Changes to an antibody Fv against Cys-tRNA(Pro)/Cys-tRNA(Cys) deacylase

Target, a bacterial Cys-tRNA(Pro)/Cys-tRNA(Cys) deacylase: MVGRETRRYNASMSKSKHVSETPATQFLRRHKVEFGEHPYDYVDHGGTEESARQLGVDEHRVIKTLVMEDEHAKPLIVLMHGDRTVSTKNLARQTGAKRIEPCKPEVANRHSGFLVGGTSPFGTRKAMPVYVESSILDLDVIYLNGGRRGYLVSIDPKLLTGLLNAKSVQCASVD

Starting Fv, numbered sequentially along each chain: VH: EVQLVQSGAEVKKPGESLKISCKGSGYTFTKFVIGWVRQMPGKGLEWMGIIDPRDSETRYSPSFQGQVTISADKSISTAYLQWSSLKASDTAMYYCARVNPFFGHFFFWGQGTLVTVSS VL: DIQMTQSPSSLSASVGDRVTITCRASQSIKKKLNWYQQKPGKAPKLLIYAASVRQSGVPSRFSGSGSGTDFTLTISSLQPEDFATYYCQQGYGDPWTFGQGTKVEVK

The predicted pose of the binder on its target:
Amino acid sequence: MVGRETRRYNASMSKSKHVSETPATQFLRRHKVEFGEHPYDYVDHGGTEESARQLGVDEHRVIKTLVMEDEHAKPLIVLMHGDRTVSTKNLARQTGAKRIEPCKPEVANRHSGFLVGGTSPFGTRKAMPVYVESSILDLDVIYLNGGRRGYLVSIDPKLLTGLLNAKSVQCASVD
Amino acid sequence: EVQLVQSGAEVKKPGESLKISCKGSGYTFTKFVIGWVRQMPGKGLEWMGIIDPRDSETRYSPSFQGQVTISADKSISTAYLQWSSLKASDTAMYYCARVNPFFGHFFFWGQGTLVTVSS
Amino acid sequence: DIQMTQSPSSLSASVGDRVTITCRASQSIKKKLNWYQQKPGKAPKLLIYAASVRQSGVPSRFSGSGSGTDFTLTISSLQPEDFATYYCQQGYGDPWTFGQGTKVEVK
């Protein structure tokens, strides 16, 4: 969507007056990505189920940004549907790692430069390999954390490979 | 549970004023844009305008600019649609809804308020 | 204003039928096309936004497609609860505008 060419892109309301920029939105703007902004009330431990409920969207389209580490404690990002979990065994096999585990929250914060609950794959403090669950790329709209708690951005998921050099993997599990 | 509860039906005469309400609950009212939609008897849907309840910034459809006032009182989580002088042609169902301004859609609707204006 | 024209204005169908409703915009609206269902005496309900994205809780028998000026809502196997009026709406240009509606009636 180009947006803005008819009535300044259907921005009847100013986007910037309600949300401060984050490193994630700054990244997206530098790359001239058109994205939607979707604030909501952050709920501790509410996860993607709660943000999906508040925004009235399918949790399958709300994407978790998970900071994980391999057996050498090297960080990586996995993008996964809100209503699926990561098979770390399948992910390790496909990345060539011996073992992959989630980072503890404080470790994830240090690597990404975001607080857990607001972690975005865009504009991270450290460059990390990004892996995306392949079925995410089949969607036409997704919602990701925008770099602060209580704030999602919507984008075309097909942009992930170019913007982040994201590598497609098949690691979704229903449990 | 998210709800938008609108005030009850109104029967009015031409020239009278009216203010109808839309109260949001189950969410933080100031986080979401509210829109108003008119449906005249037997007719389709018409977008009237939107309001951001945080600062009361409003945008009107040109057809309704100057014809109605859209406002909000964030302290009681309520949006309003108001006429200073009703006309018979204002007879319609009026809906409020939560709006996603990026995609331009109305994703959660109030139950509607029927306004009848007749001599 | 961007005019939205639906076809047909009404149709009769039986449970189990495949129903197709089209919507044409007077100029490109890219993919900012939304579909609503409205039953008598009830508020409209969002079915599809962004041309093809199903709203949360909407059955998979509803699908949307299209881009630019021509859009389609499809109900793959009509159910008794699907007899209603359907509206398309563009969220691209100011003012946002609706189609005139398509009434789906029991045959």

All structures and binding outcomes here are computed predictions, not measurements.

1. Q: Can heavy R54E/light D94L out-bind the starting design? A: Yes, it is predicted to, and it becomes the current lead. Light Asp94 only grazes target Asn10, whereas the uncharged Leu94 rests against target Ser12. Heavy Glu54 gives up arginine's faint contact with target His18. As the Fv shifts, heavy Phe108 meets target Gly56 and light Ser56 meets target Asp58, while heavy Glu57 loses its salt bridge to target Lys17. The added packing may outweigh that loss.

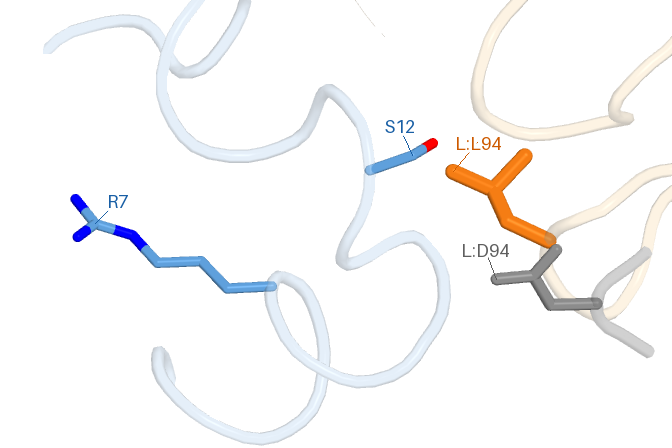
Light D94L near target Arg7 and Ser12, with the old side chain gray, the new one orange and target residues blue. Each close-up shows one of several predicted models, with close polar atoms joined by dashes; the discussion ignores those that don't recur across predictions.

2. Q: Is light K32F/V53E/L94A likely to gain or lose affinity? A: A large loss is predicted. In the current lead, light Val53 lies against target Arg61 and Val141, light Leu94 against target Ser12, and light Lys32 brushes target Glu34. The variant cannot be placed reliably, so its contacts are unknown. Putting a charge beside nonpolar target Val141 is one possible cost.

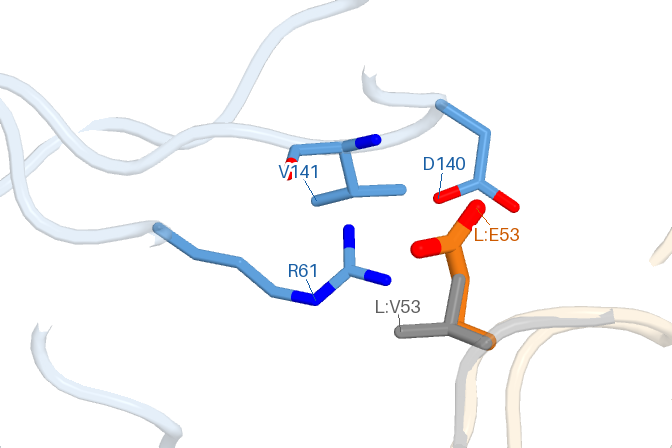
Light V53E with target Arg61, Asp140 and Val141.

3. Q: After light V53A alone, does the Fv bind more or less avidly? A: Far less avidly, the prediction suggests, and no dependable binding arrangement emerges. Alanine lacks valine's two methyl branches, so this version of the Fv appears to rely on their packing against target Arg61 and Val141.

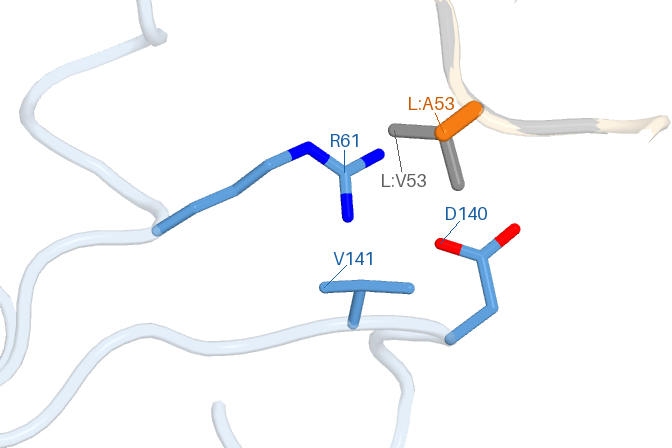
Light V53A with target Arg61, Asp140 and Val141.

4. Q: Can heavy F107Y out-bind the current lead? A: Yes, its predicted binding is stronger, and the change is kept. Tyrosine adds a hydroxyl and preserves the ring's contact with target Leu55 and Gly56. The Fv moves, bringing heavy Phe32 against target Gln54, but heavy Lys31 leaves target Tyr40 and heavy Arg59 loses a hydrogen bond to the target Ser12 backbone. These contacts do not clearly explain the gain.

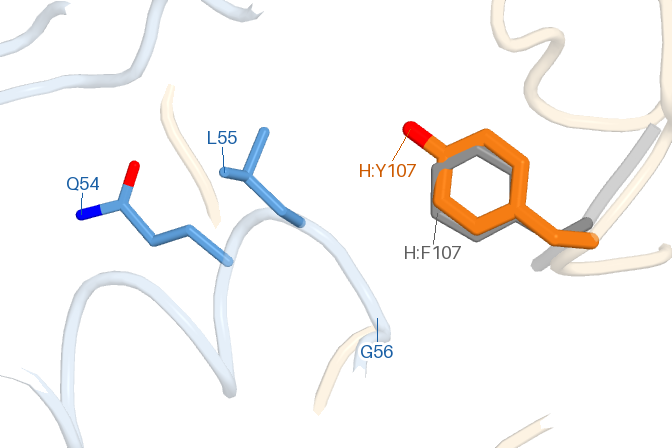
Heavy F107Y beside target Gln54, Leu55 and Gly56.

5. Q: Is heavy T28R/K31L/D55N likely to gain or lose affinity? A: It is predicted to gain, and all three changes carry forward. In a shifted complex, heavy Arg28 forms a salt bridge with target Asp41, replacing threonine's hydrogen bond. Heavy Leu31 covers target Tyr40 and Asp41, where lysine reaches only Asp41. Heavy Asn55 gives up aspartate's salt bridge to target Lys17 and just skims target His18. Charge pairing and nonpolar packing around target Tyr40 and Asp41 plausibly more than repay that loss.

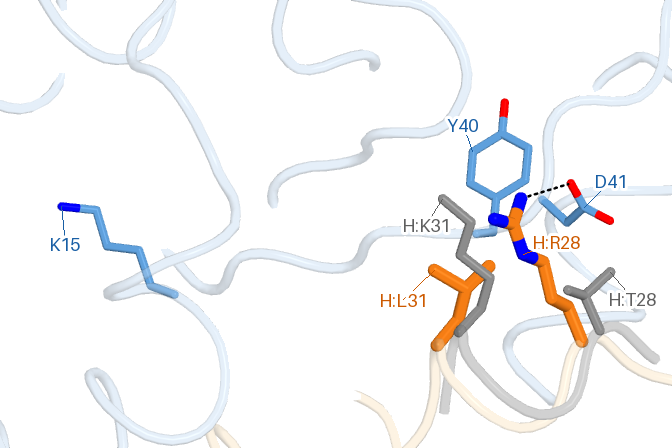
Heavy T28R/K31L with target Lys15, Tyr40 and Asp41.

6. Q: After heavy V99P/H105N with light V53A, does the Fv bind more or less avidly? A: More avidly, as modelled, making this the current lead. Heavy positions 99 and 105 have no lasting target contact before or after. Light Ala53 only brushes target Arg61, Asp140 and Val141, and light Ser56 leaves target Val57 as the Fv shifts. Since V53A alone does badly in variant 3, the heavy changes apparently compensate, perhaps by reshaping or stiffening CDR-H3.

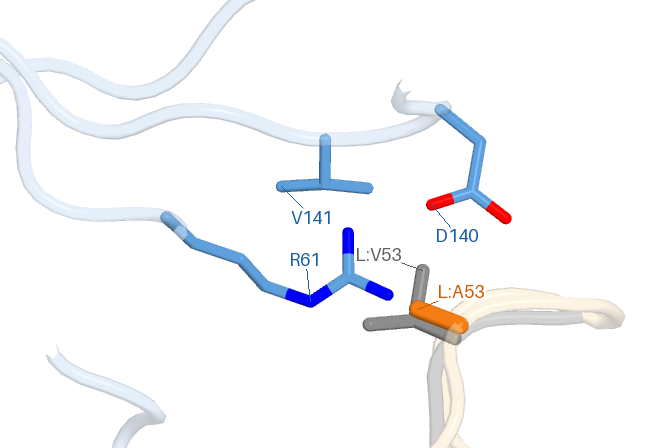
Light V53A near target Arg61, Asp140 and Val141.

7. Q: Can heavy F32W with light A53R/L94Y out-bind the current lead? A: No, it is predicted to fall far short, with no trustworthy placement on the target. Beforehand, heavy Phe32 sits against target Leu55, light Ala53 lies near target Arg61, and light Leu94 grazes target Asn10. All three replacements are larger and may crowd the interface, and the new arginine could repel target Arg61.

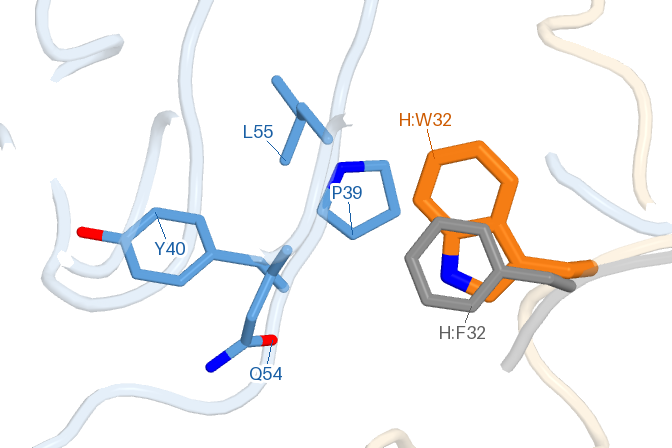
Heavy F32W with target Pro39, Tyr40, Gln54 and Leu55.

8. Q: Is heavy D52S/N100G with light K30N likely to gain or lose affinity? A: It is expected to lose a great deal, and the bound structure is uncertain. In the current lead, heavy Asn100 hydrogen-bonds to target His38, while heavy Asp52 and light Lys30 merely skim target Met13 and Glu34, respectively. Glycine removes the hydrogen-bonding side chain and may loosen CDR-H3, though its effect is not isolated.

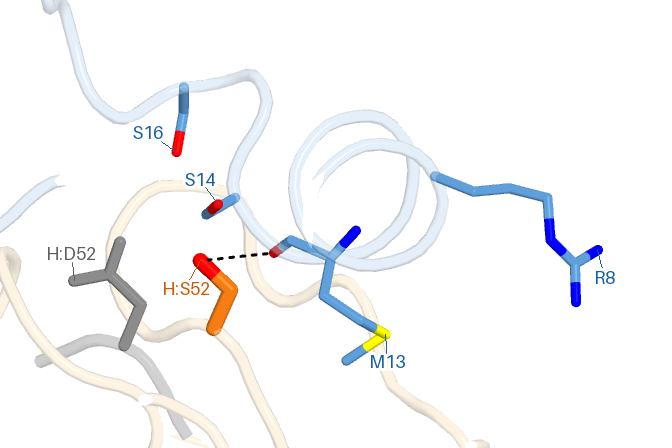
Heavy D52S near target Arg8, Met13, Ser14 and Ser16.

9. Q: After heavy F103I/F108V, is binding more or less avid? A: Much less avid, by prediction, with no convincing complex. Heavy Phe103 normally nestles against target His38, Val141 and Tyr143, and heavy Phe108 against target Gly56. Both replacements remain hydrophobic, which suggests that at least one site needs the reach or flat face of a ring.

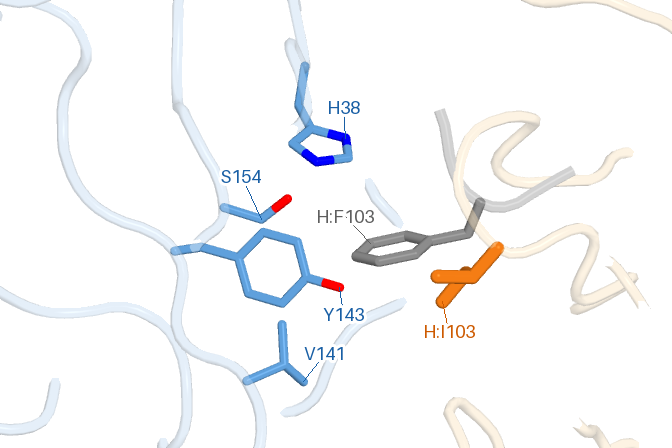
Heavy F103I among target His38, Val141, Tyr143 and Ser154.

10. Q: Can heavy G26Q with light L94H/W96Q out-bind the current lead? A: No, the prediction is a tie, so the changes are dropped. Heavy Gln26 keeps glycine's backbone hydrogen bond to target Arg53. Light Gln96 gains contact with target Met13, and light His94 grazes target Ser12 instead of Asn10. A shift brings heavy Phe102 to target Glu34 and heavy Phe103 to target Ser154, but heavy Asn100 and Phe102 both release target His38. Gains and losses seem to cancel.

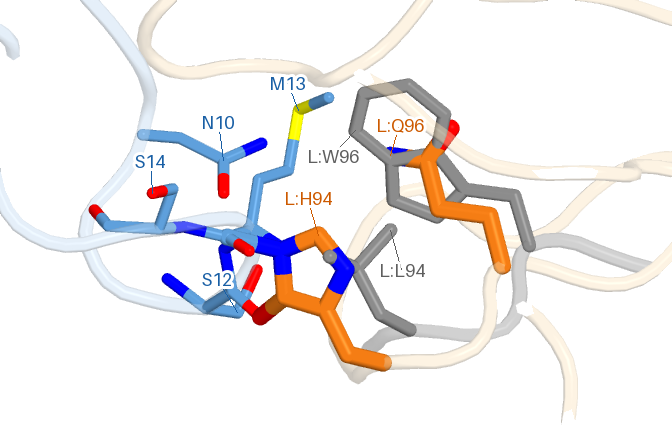
Light L94H/W96Q with target Asn10, Ser12, Met13 and Ser14.

11. Q: Is light L94D likely to gain or lose affinity? A: Likely neither; predicted affinity holds, and leucine stays. Restoring aspartate removes a faint contact with target Asn10, while a shift lets heavy Glu57 form a salt bridge with target Lys15. Light position 94 appears to matter little in this design.

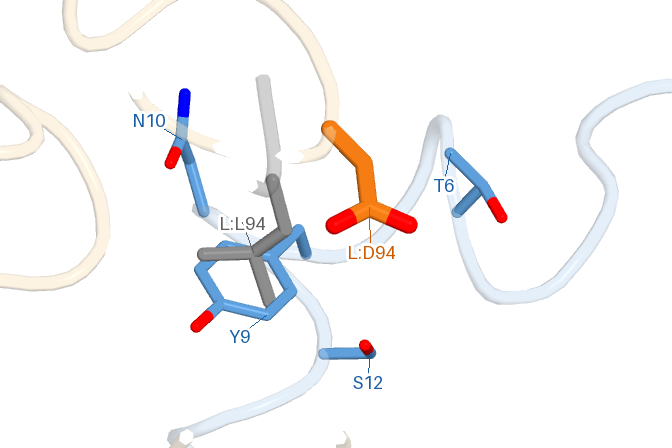
Light L94D near target Thr6, Tyr9, Asn10 and Ser12.

12. Q: After heavy G26S/L31F with light R54Y, is binding more or less avid? A: Apparently neither; modelled binding is similar, and the current lead stands. Heavy Ser26 retains the backbone bond to target Arg53. Heavy Phe31 keeps leucine's contacts with target Tyr40 and Asp41 but not Pro39. Light Tyr54 hydrogen-bonds through its backbone to target Arg61, which arginine only brushes, and heavy Phe32 reaches target Gln54 as the Fv moves. The new contacts bring no evident net benefit.

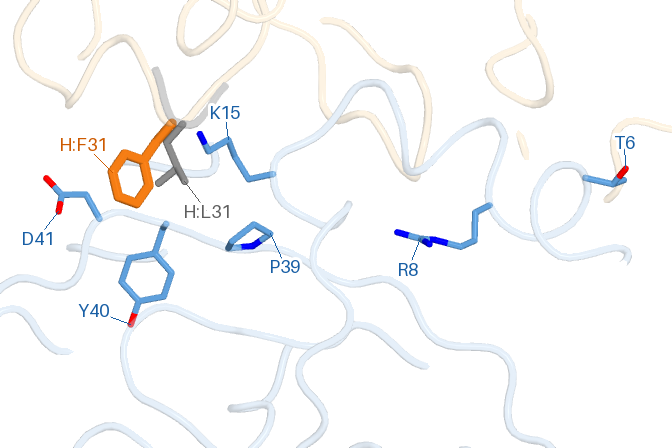
Heavy L31F with target residues including Pro39, Tyr40 and Asp41.

13. Q: Can light S52P/L94I out-bind the current lead? A: No, it ties in predicted binding and is set aside. Light Pro52 replaces serine's hydrogen bond to target Asp140 with packing on the same residue, possibly an even trade. Light Ile94 remains marginal, skimming target Ser12 rather than Asn10.

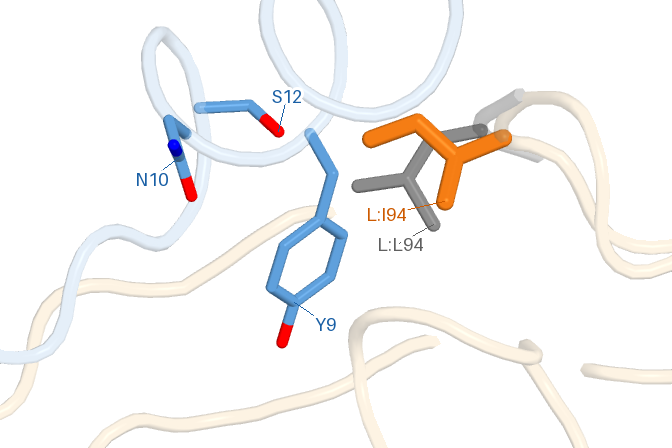
Light L94I beside target Tyr9, Asn10 and Ser12.

14. Q: Is heavy D52I/Y107R/F108I likely to gain or lose affinity? A: A steep loss is predicted, and the Fv finds no reliable position. In the current lead, heavy Tyr107 and Phe108 both press on target Gly56, while heavy Asp52 hardly reaches target Met13. Glycine leaves its backbone exposed for rings to lie against, so removing both rings is a plausible cause.

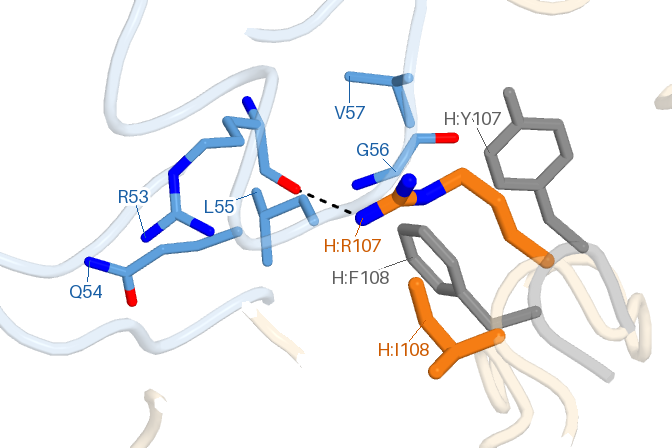
Heavy Y107R/F108I with target Arg53 through Val57.

15. Q: After heavy D52E/N55K, does the Fv bind more or less avidly? A: Computed binding looks unchanged, and neither change is kept. The longer heavy Glu52 rests on target Ser16 instead of grazing Met13. Heavy Lys55 brushes that serine, where asparagine has no stable partner, and light Leu94 meets target Tyr9. Extra contact with this N-terminal stretch seems to add little.

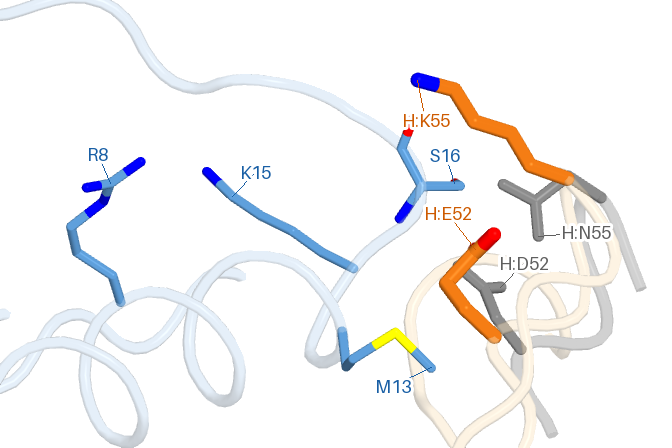
Heavy D52E/N55K near target Arg8, Met13, Lys15 and Ser16.

16. Q: Can light S56T out-bind the current lead? A: No, a tie is predicted, and serine remains. Light Thr56 keeps the contact with target Asp58 and adds a hydrogen bond to its backbone. That bond may do little more than replace one with water.

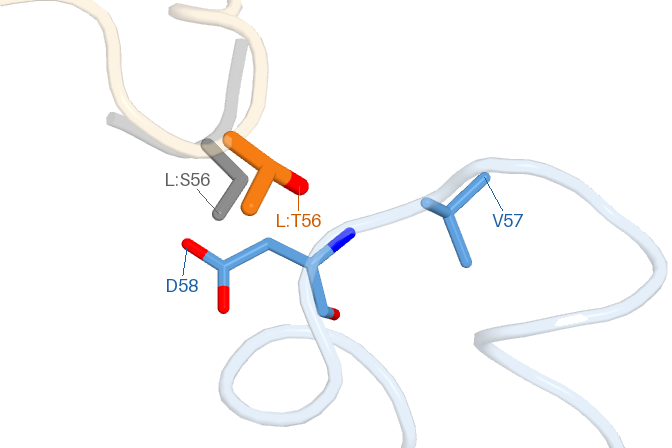
Light S56T beside target Val57 and Asp58.

17. Q: Is heavy F32Y/V33P/N100V likely to gain or lose affinity? A: Predicted affinity is about level, so the current lead stays. Heavy Tyr32 trades target Leu55 for packing and a backbone hydrogen bond at target Pro39, and heavy Pro33 newly meets target Tyr9. Heavy Val100 only grazes target His38, losing asparagine's hydrogen bond. The shifted heavy chain gains contacts at target Glu34, Gln54 and Leu55 but sheds others at His38 and Asp41. The heavy Asn100 bond thus seems dispensable when other contacts compensate.

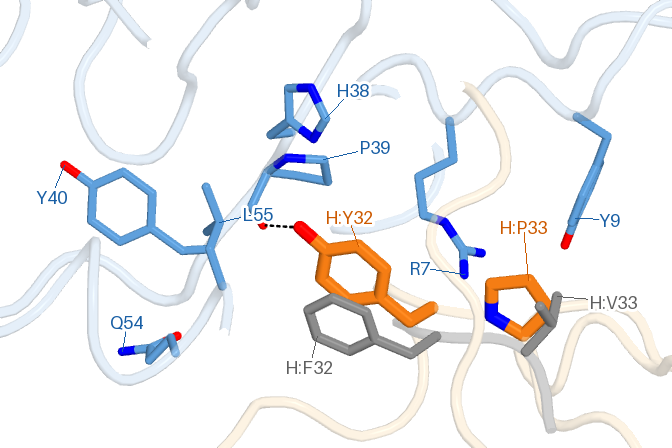
Heavy F32Y/V33P with target residues including Tyr9, Pro39 and Leu55.

The best design overall is variant 6, predicted to bind far better than the start. It carries heavy T28R/K31L/R54E/D55N/V99P/H105N/F107Y and light V53A/D94L.

Final sequence: VH: EVQLVQSGAEVKKPGESLKISCKGSGYRFTLFVIGWVRQMPGKGLEWMGIIDPENSETRYSPSFQGQVTISADKSISTAYLQWSSLKASDTAMYYCARPNPFFGNFYFWGQGTLVTVSS VL: DIQMTQSPSSLSASVGDRVTITCRASQSIKKKLNWYQQKPGKAPKLLIYAASARQSGVPSRFSGSGSGTDFTLTISSLQPEDFATYYCQQGYGLPWTFGQGTKVEVK

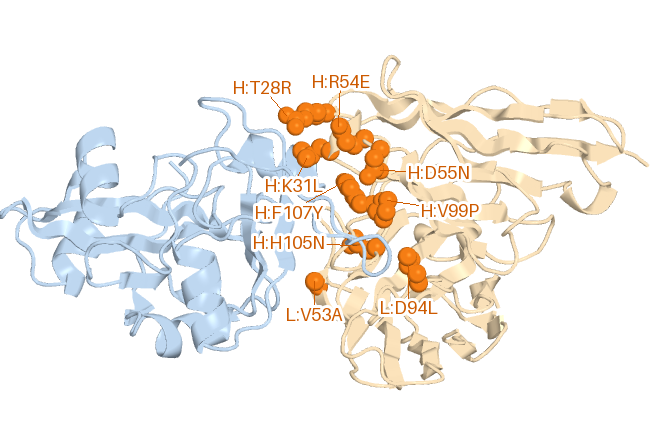
The final complex, with the target pale blue, the Fv pale orange and side chains that differ from the start as orange spheres.

The predictions favor an aromatic CDR-H3: heavy Phe102 and Phe103 on the target strands bearing His38 and Tyr143, and heavy Tyr107 and Phe108 over target Gly56. Tyrosine at heavy 107 is the only gain traced to a single change. The favored combinations also place a positive heavy Arg28 by target Asp41, a hydrophobic heavy residue 31 by target Tyr40, and heavy Pro99 and Asn105 within the loop. Hydrogen bonds complete the site, from heavy Arg98 and Asn100 to target Gln54 and His38, and from light Tyr49 and Gln55 to target Tyr143 and Gly56.

Light position 53 suits a small nonpolar residue, with alanine tolerated only alongside other changes, while heavy 26 and light 94 accept varied side chains. The predictions argue against stripping rings from CDR-H3. Charge at light 53, tryptophan at heavy 32 and glycine at heavy 100 also look best avoided, although each appears only in combination and none can take the blame alone.